# Fitting a minibinder to a helix and proline loop of a DUF4286 protein

A proline, the second of two in a row, sits in a loop between a helix and a strand of the target, a DUF4286 family protein from Actinomycetes. It offers a binder a nonpolar ring and a backbone carbonyl, with valines and alanines nearby and arginines along the strand.

Target sequence: MMVYSVRSEFSDPQTRQRYLDWLTGGHAQALITQGGALRAEVALLDDGCVETRYLFASREAFAAYEAGPAVALRADSVAKFPPSADIRTTRSTGDLAGLYDS

Starting minibinder, 91 residues: MKLSKEEKKEFLMAAIYTSGHLKKAKEGKASEKRKKEAEELLNQILDGIKENFSEEEYSKIYKKIIKKDVSLKEAIEQRKKLAGEILEELQ

Folding the sequences together gives this model.
Amino acid sequence: MMVYSVRSEFSDPQTRQRYLDWLTGGHAQALITQGGALRAEVALLDDGCVETRYLFASREAFAAYEAGPAVALRADSVAKFPPSADIRTTRSTGDLAGLYDS
Amino acid sequence: MKLSKEEKKEFLMAAIYTSGHLKKAKEGKASEKRKKEAEELLNQILDGIKENFSEEEYSKIYKKIIKKDVSLKEAIEQRKKLAGEILEELQ
Repeated sequence: MMVYSVRSEFSDPQTRQRYLDWLTGGHAQALITQGGALRAEVALLDDGCVETRYLFASREAFAAYEAGPAVALRADSVAKFPPSADIRTTRSTGDLAGLYDS
Repeated sequence: MKLSKEEKKEFLMAAIYTSGHLKKAKEGKASEKRKKEAEELLNQILDGIKENFSEEEYSKIYKKIIKKDVSLKEAIEQRKKLAGEILEELQ
């Protein structure tokens, strides 16, 4: 399995709240329903960053997402929350080394 | 203060995709609602570009994207290459 992490930094807390509302109001779910992610977690970190972690079944599943559904989903993100000095986004991928539930 | 090269490329790829998406909506039997949504999406991205690029850069971007007239399929497949070409011309 692999992890896809999107981490966004904000200078304006009101913009961050609008981003959280948009993200939790449908965008994160769209990566599951349209993008093929198995799971999504949205966290507002204590440093004020928003991190969304998606779980994909494989690197091939993530590659299919990037080649297809990601194009429209990222365009929507750019339209609503354009990259700027006030909104900085970093994307990371990695192997899932462990997953544990209570 | 300035957009990074990666941030500029993200804007351009979004503009290329939404331009192709709008073209397909206009050429097909898309509902008026879908056509309006596609137009609004492109306008939002162009407004972001206008705010974050110079006036000269915006003019070149607008001309290259609109006059290029790429299909939605080409926009999806070629967006990284086309965005790179536009960035080279802005330098």

Every structure and binding effect described here is computed rather than measured.

At the start, the binder's helix 1 runs along the site, from Glu7 and Phe11 at target Pro83 to Ala14 and Tyr17 on the target helix. Binder helix 2 meets target Ala79, and helix 4 meets target Val71. Each trial is compared with the working design, the best one so far.

## The edges and center of the interface

Trial 1 combines L3R, I45L and R79L, and ranks far worse than the starting design. Binder Leu3, in the opening loop, grazes target Pro83 and Ser84, while Ile45 in helix 2 rests on target Ala79 and Arg79 in helix 4 on target Val71. The variant cannot be placed reliably, so its contacts are unknown. Even leucine for isoleucine moves a branch point and could spoil a close fit, but either charge change might also be responsible.

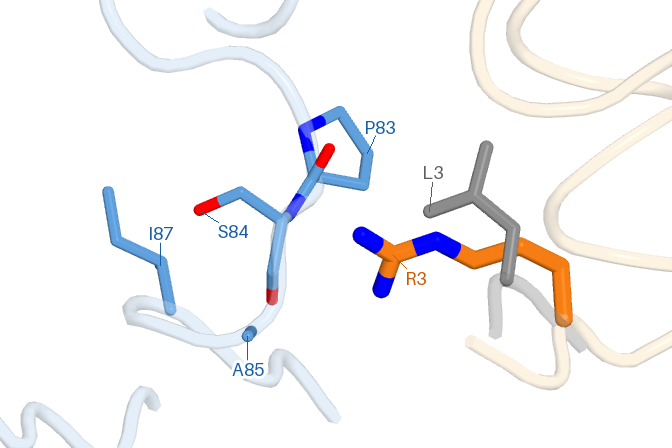
L3R near target Pro83, Ser84 and Ala85, with the old side chain gray, the new one orange and target residues blue. Here and below, any dashes link polar atoms that lie close in one sampled model; the text goes by what most predictions agree on, which may be fewer bonds.

With L3Y, F11E and I76A, trial 2 underperforms heavily in silico. Binder Phe11 normally covers target Val78, Pro82 and Pro83, and Ile76 in helix 4 touches target Val71. No dependable complex emerges. Glutamate would bring a charge into a nonpolar patch, a plausible penalty because it must shed water without gaining a partner.

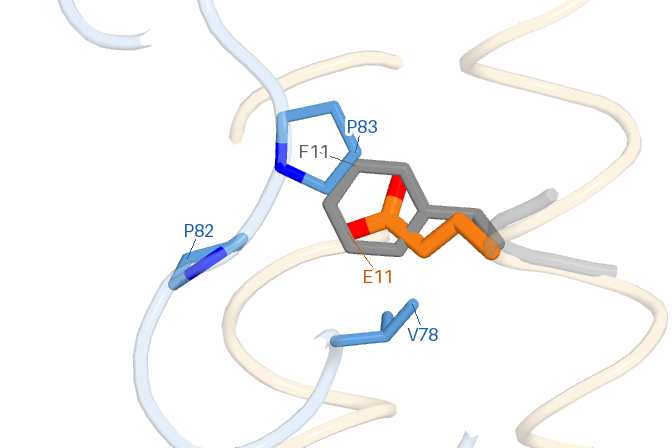
F11E overlaid on the earlier pose, with target Val78, Pro82 and Pro83.

Trial 3 makes E7Q, L41I and I45Y, and ranks far worse. Binder Glu7 forms a salt bridge with target Arg88, which neutral glutamine cannot reproduce. In helix 2, Leu41 skims target Ala75, Asp76 and Ala79, and a tyrosine at neighboring position 45 may be too large for the gap. Both explanations are inferences, since the variant's placement is uncertain.

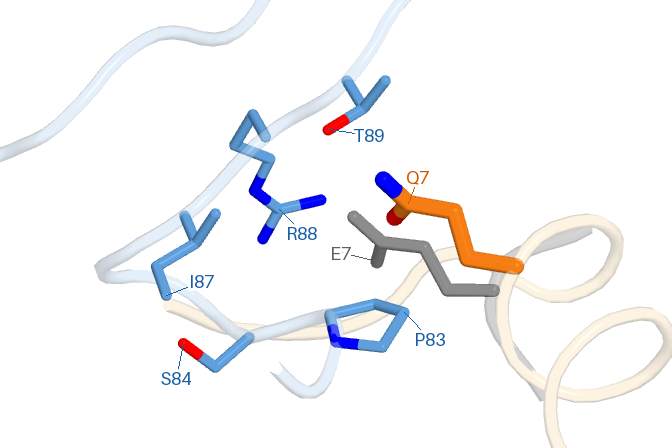
E7Q overlaid on the earlier pose, with target Pro83, Ser84 and Arg88.

In trial 4, F11L, L41V and R79W together rank worse. Binder Leu11 keeps target Pro83 but loses Val78 and Pro82, suggesting that leucine cannot span what the ring covers. Binder Val41 only brushes target Ala79, and Trp79 still meets target Val71. Salt bridges appear from binder Glu10 to target Arg91 and from binder Lys80 to target Glu66, while binder Lys2 loses its backbone hydrogen bond to target Arg88. New salt bridges evidently do not guarantee a better design.

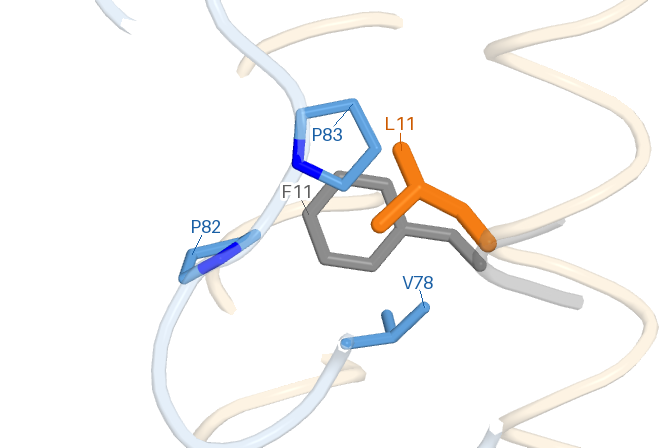
F11L beside target Val78, Pro82 and Pro83.

## Helix 2 and the rim of the proline loop

Trial 5 introduces E10Y, I45F and N52Y, and the result ranks far worse. In the working design, binder Glu10 lies against target Val78, Ile45 against target Ala79, and Asn52 of helix 2 just reaches target Pro83. The variant has no trustworthy docking position. Its added aromatic rings may hold the helices away from the target.

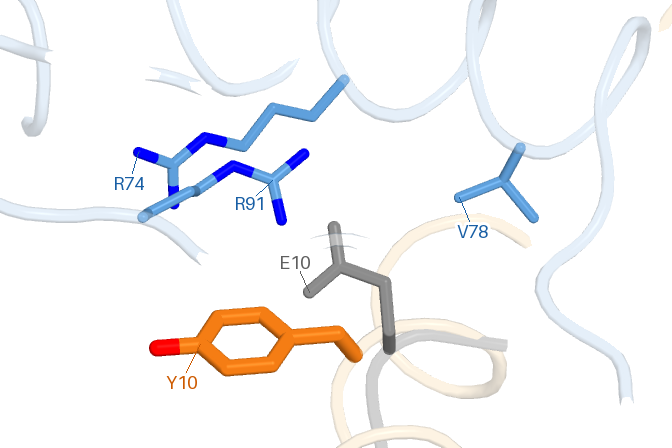
E10Y overlaid on the earlier pose, with target Arg74, Val78 and Arg91.

Trial 6 introduces S4T, E27A and N52K, and outperforms the starting design in silico. Binder Lys52 now lies against target Ser84, perhaps because it is longer than asparagine. Binder Thr4, like the serine before it, grazes target Arg88, and position 27 makes no lasting contact either way. Elsewhere, binder Glu7 gains target Ser84 and Glu10 pairs with target Arg91, while Tyr17 loses target Ala75 and Arg79 loses target Val71. No substitution can be credited alone, and all three enter the working design.

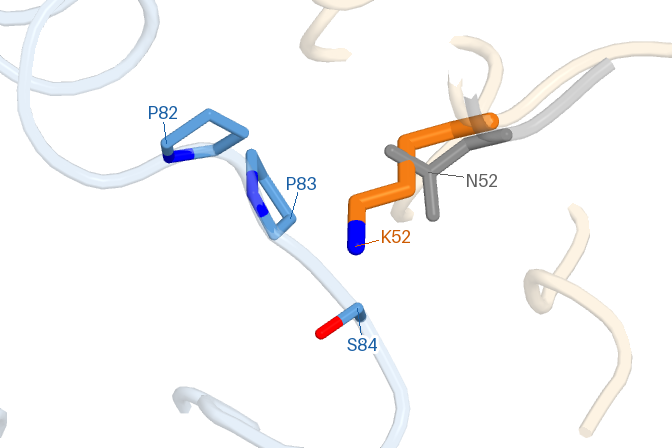
N52K beside target Pro82, Pro83 and Ser84.

## Helix 1 across the nonpolar patch

E10K, F11L and L82I make up trial 7, which ranks far worse than the working design. Lysine at binder position 10 puts a positive charge where glutamate pairs with target Arg91, and position 82 in helix 4 has no regular contact to lose. No reliable complex is predicted, but charge repulsion could compound the reduced coverage that Leu11 shows in trial 4.

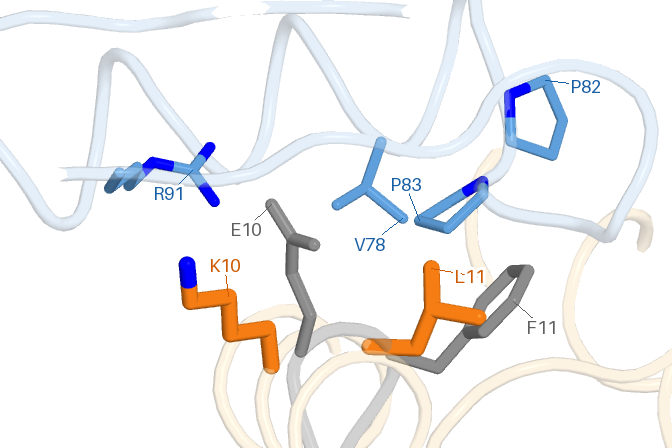
F11L and E10K overlaid on the earlier pose, with target Val78, Pro82, Pro83 and Arg91.

Trial 8, with E7F, F11S and L41F, also underperforms by a wide margin. The binder gives up the charge that pairs with target Arg88 and the ring that covers target Val78 and both prolines, and its placement becomes uncertain. Serine is probably too small and polar for that patch, and phenylalanines at other positions do not compensate.

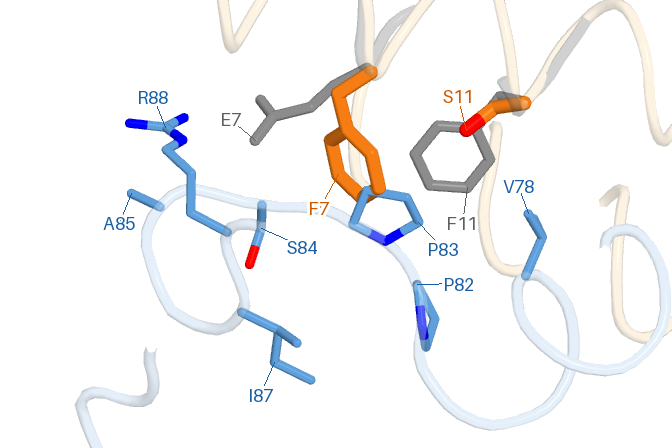
E7F and F11S overlaid on the earlier pose, with target Val78, Pro82, Pro83 and Arg88.

Trial 9 tests E7Q, F11I and A14L, and ranks far worse. Binder Ala14 sits against target Ala75 and Val78, where leucine may act as a wedge between the helices. Isoleucine keeps position 11 nonpolar but lacks a flat face, and glutamine again removes the charge facing target Arg88. The variant yields no dependable contacts to check these ideas against.

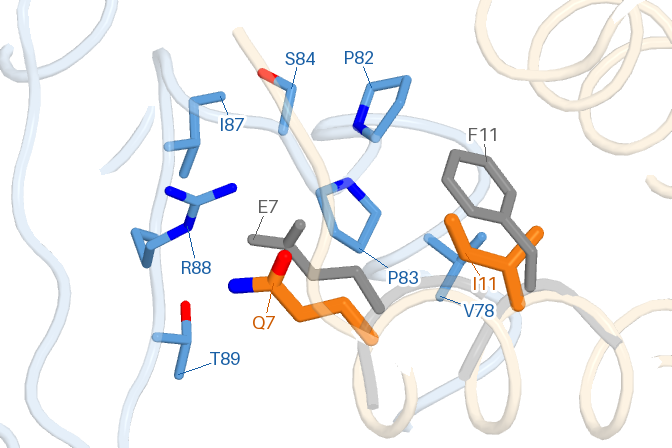
E7Q and F11I overlaid on the earlier pose, with target Val78, Pro82, Pro83 and Arg88.

Trial 10 tests F11Y, G48A and I76L, and ranks better. Binder Tyr11 retains the ring's contacts with target Val78, Pro82 and Pro83, and adds a hydrogen bond to the Pro83 backbone. Proline has no backbone NH, but its carbonyl can accept a bond from the tyrosine hydroxyl. In helix 2, Ala48 sets a methyl group against target Pro82, where glycine has no persistent contact; alanine also generally stabilizes helices relative to glycine. Binder Leu76 meets target Val71, whereas the isoleucine it replaces lies on target Ala67.

Farther away, binder Glu10 gains a salt bridge to target Arg74, Tyr17 regains target Ala75, and Arg79 hydrogen-bonds to the backbone of target Glu66, although Lys52 loosens from target Ser84. The improvement belongs to the three substitutions as a set, and all are carried forward.

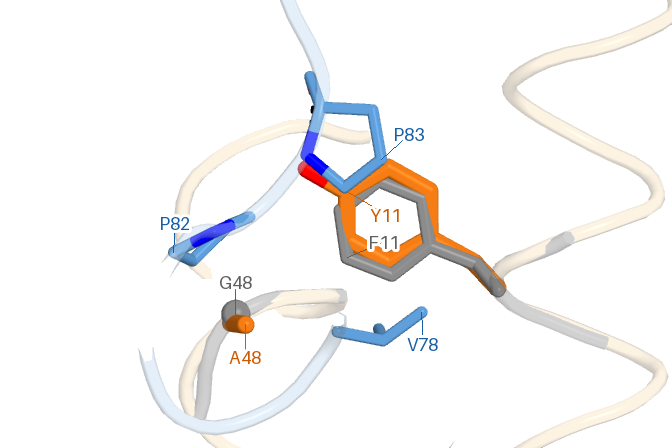
F11Y and G48A beside target Val78, Pro82 and Pro83.

## Along the target helix

In trial 11, A14Y, T18S and L41K greatly underperform the new working design in silico. All three positions face target Ala75, binder Ala14 closely and Thr18 and Leu41 lightly. The variant finds no convincing position on the target. As with leucine in trial 9, a large residue at position 14 may lack room, though the new lysine could also contribute.

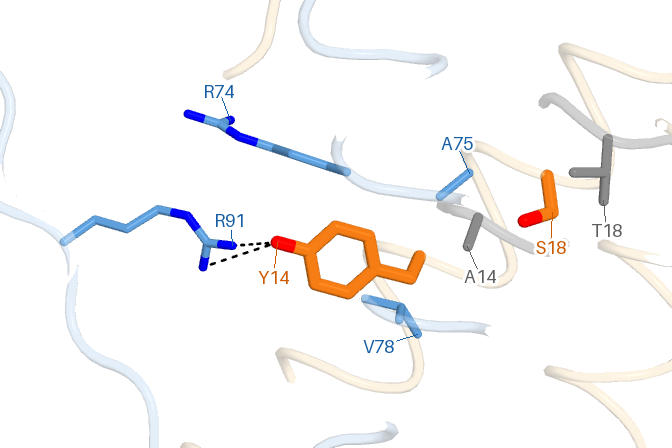
A14Y and T18S near target Arg74, Ala75 and Val78.

Trial 12 shortens side chains through T4S, Y11A and R79A, and ranks far worse. Alanine can supply neither the ring and hydroxyl of binder Tyr11 nor the reach of Arg79 toward target Glu66 and Val71. The new contacts are uncertain, but these losses seem likelier causes than Ser4, which the starting design accommodates.

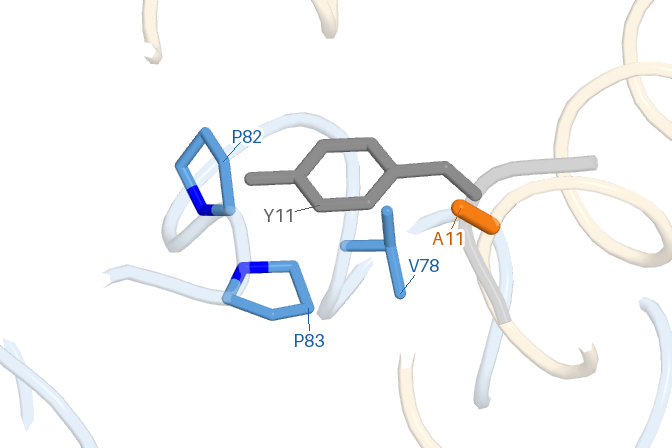
Y11A beside target Val78, Pro82 and Pro83.

Y17E, I45Y and K52Y rank far worse in trial 13. Binder Tyr17 lies over target Val71, Ala72 and Ala75, a nonpolar surface with little to offer glutamate. Binder Ile45 now fits against target Ala75 and Ala79, where tyrosine may crowd it, while Lys52 only skims the proline loop. No credible complex is available to confirm either problem.

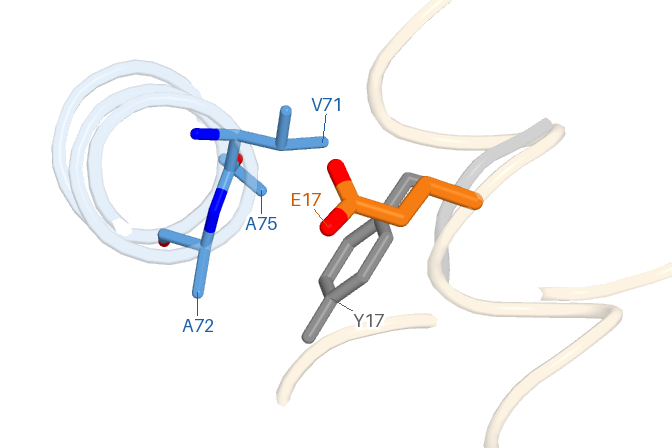
Y17E overlaid on the earlier pose, with target Val71, Ala72 and Ala75.

Trial 14 brings Y17W, T18Y and Q44L, and underperforms sharply. Binder Thr18 makes glancing contact with target Ala75, as Gln44 in helix 2 does with target Ala79. Position 17 stays aromatic, yet the variant cannot be docked with confidence. Adjacent large rings may be more than this face of the target helix can accommodate.

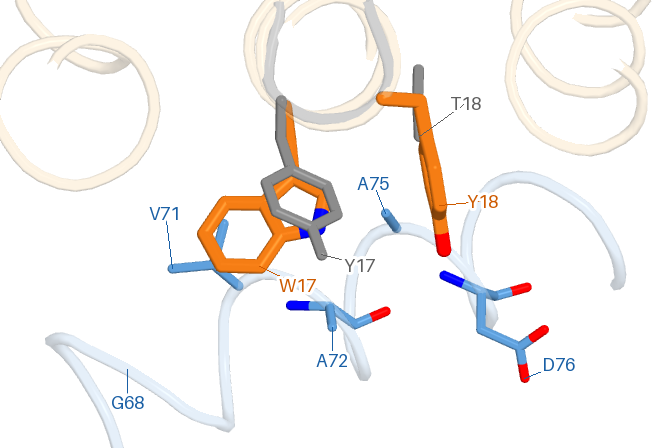
Y17W and T18Y overlaid on the earlier pose, with target Val71, Ala72, Ala75 and Asp76.

## Around target Pro83

Trial 15 combines T4S, E7Q and Y11L, and ranks far worse. Binder Thr4 is marginal at the interface, but Glu7 and Tyr11 both touch target Pro83. The substitutions remove the charge facing target Arg88 along with the ring and its hydroxyl. That combined loss may explain why no reliable arrangement is found.

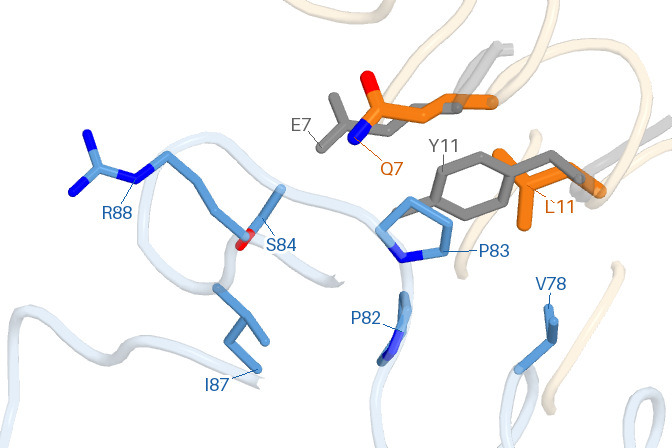
E7Q and Y11L near target Val78, Pro82, Pro83 and Arg88.

With Y11L, K52N and L76I, trial 16 ranks worse. Binder Leu11 again touches only target Pro83, giving up Val78, Pro82 and the hydrogen bond. Binder Asn52 makes no lasting contact, and Ile76 stays on target Val71. Binder Leu41 and Gln44 settle onto target Ala79, but Glu7 loses target Ser84, Glu10 its salt bridge to target Arg74, and Ile45 its contact with target Ala75. The setback is smaller than in trial 15, consistent with a role for Glu7, although other substitutions also differ.

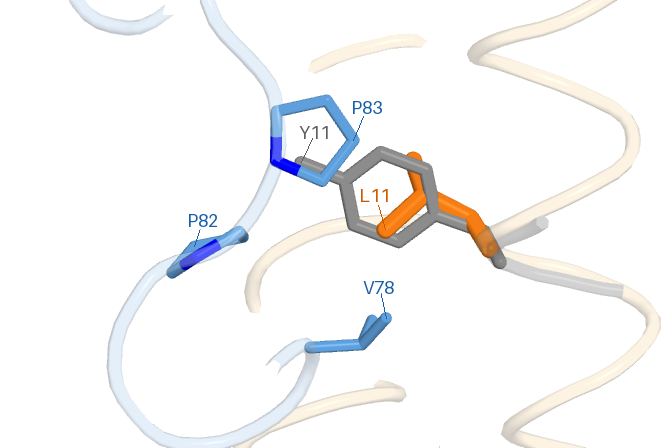
Y11L beside target Val78, Pro82 and Pro83.

## The whole interface

The best design comes from trial 10. It carries S4T, F11Y, E27A, G48A, N52K and I76L, ranks far better than the start, and has a confidently predicted interface.

Final sequence: MKLTKEEKKEYLMAAIYTSGHLKKAKAGKASEKRKKEAEELLNQILDAIKEKFSEEEYSKIYKKIIKKDVSLKEALEQRKKLAGEILEELQ

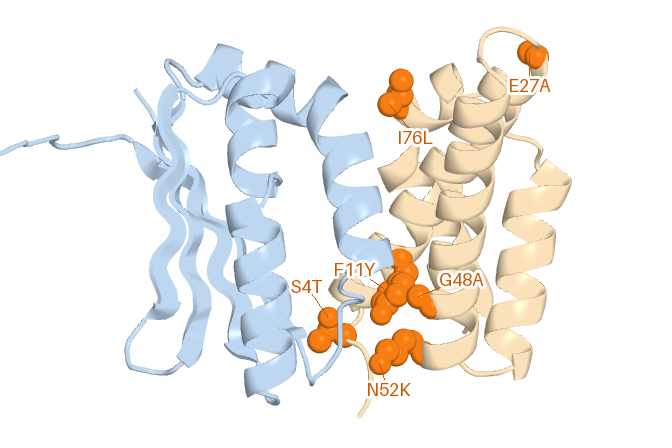
The final complex, with the target pale blue, the binder pale orange and side chains that differ from the start as orange spheres.

The predictions favor an interface carried by binder helix 1, with an aromatic ring at position 11 over target Val78, Pro82 and Pro83. Tyrosine there also bonds to the backbone, and every variant with a nonaromatic replacement ranks worse. The favored neighbors are a small Ala14 against target Ala75 and Val78, Tyr17 over target Val71, Ala72 and Ala75, and glutamates for the arginines: Glu7 for target Arg88, and Glu10 for target Arg74 and Arg91.

On the supporting helices, the predictions favor modest nonpolar side chains, with Ile45 on target Ala75 and Ala79, Ala48 on target Pro82 and Leu76 on target Val71, plus Arg79 reaching the backbone of target Glu66. They disfavor designs that lose either glutamate, put acids at positions 11 or 17, or add bulk at 14, 18 or 45. Because every trial changes several residues, each of these preferences is inferred from combinations.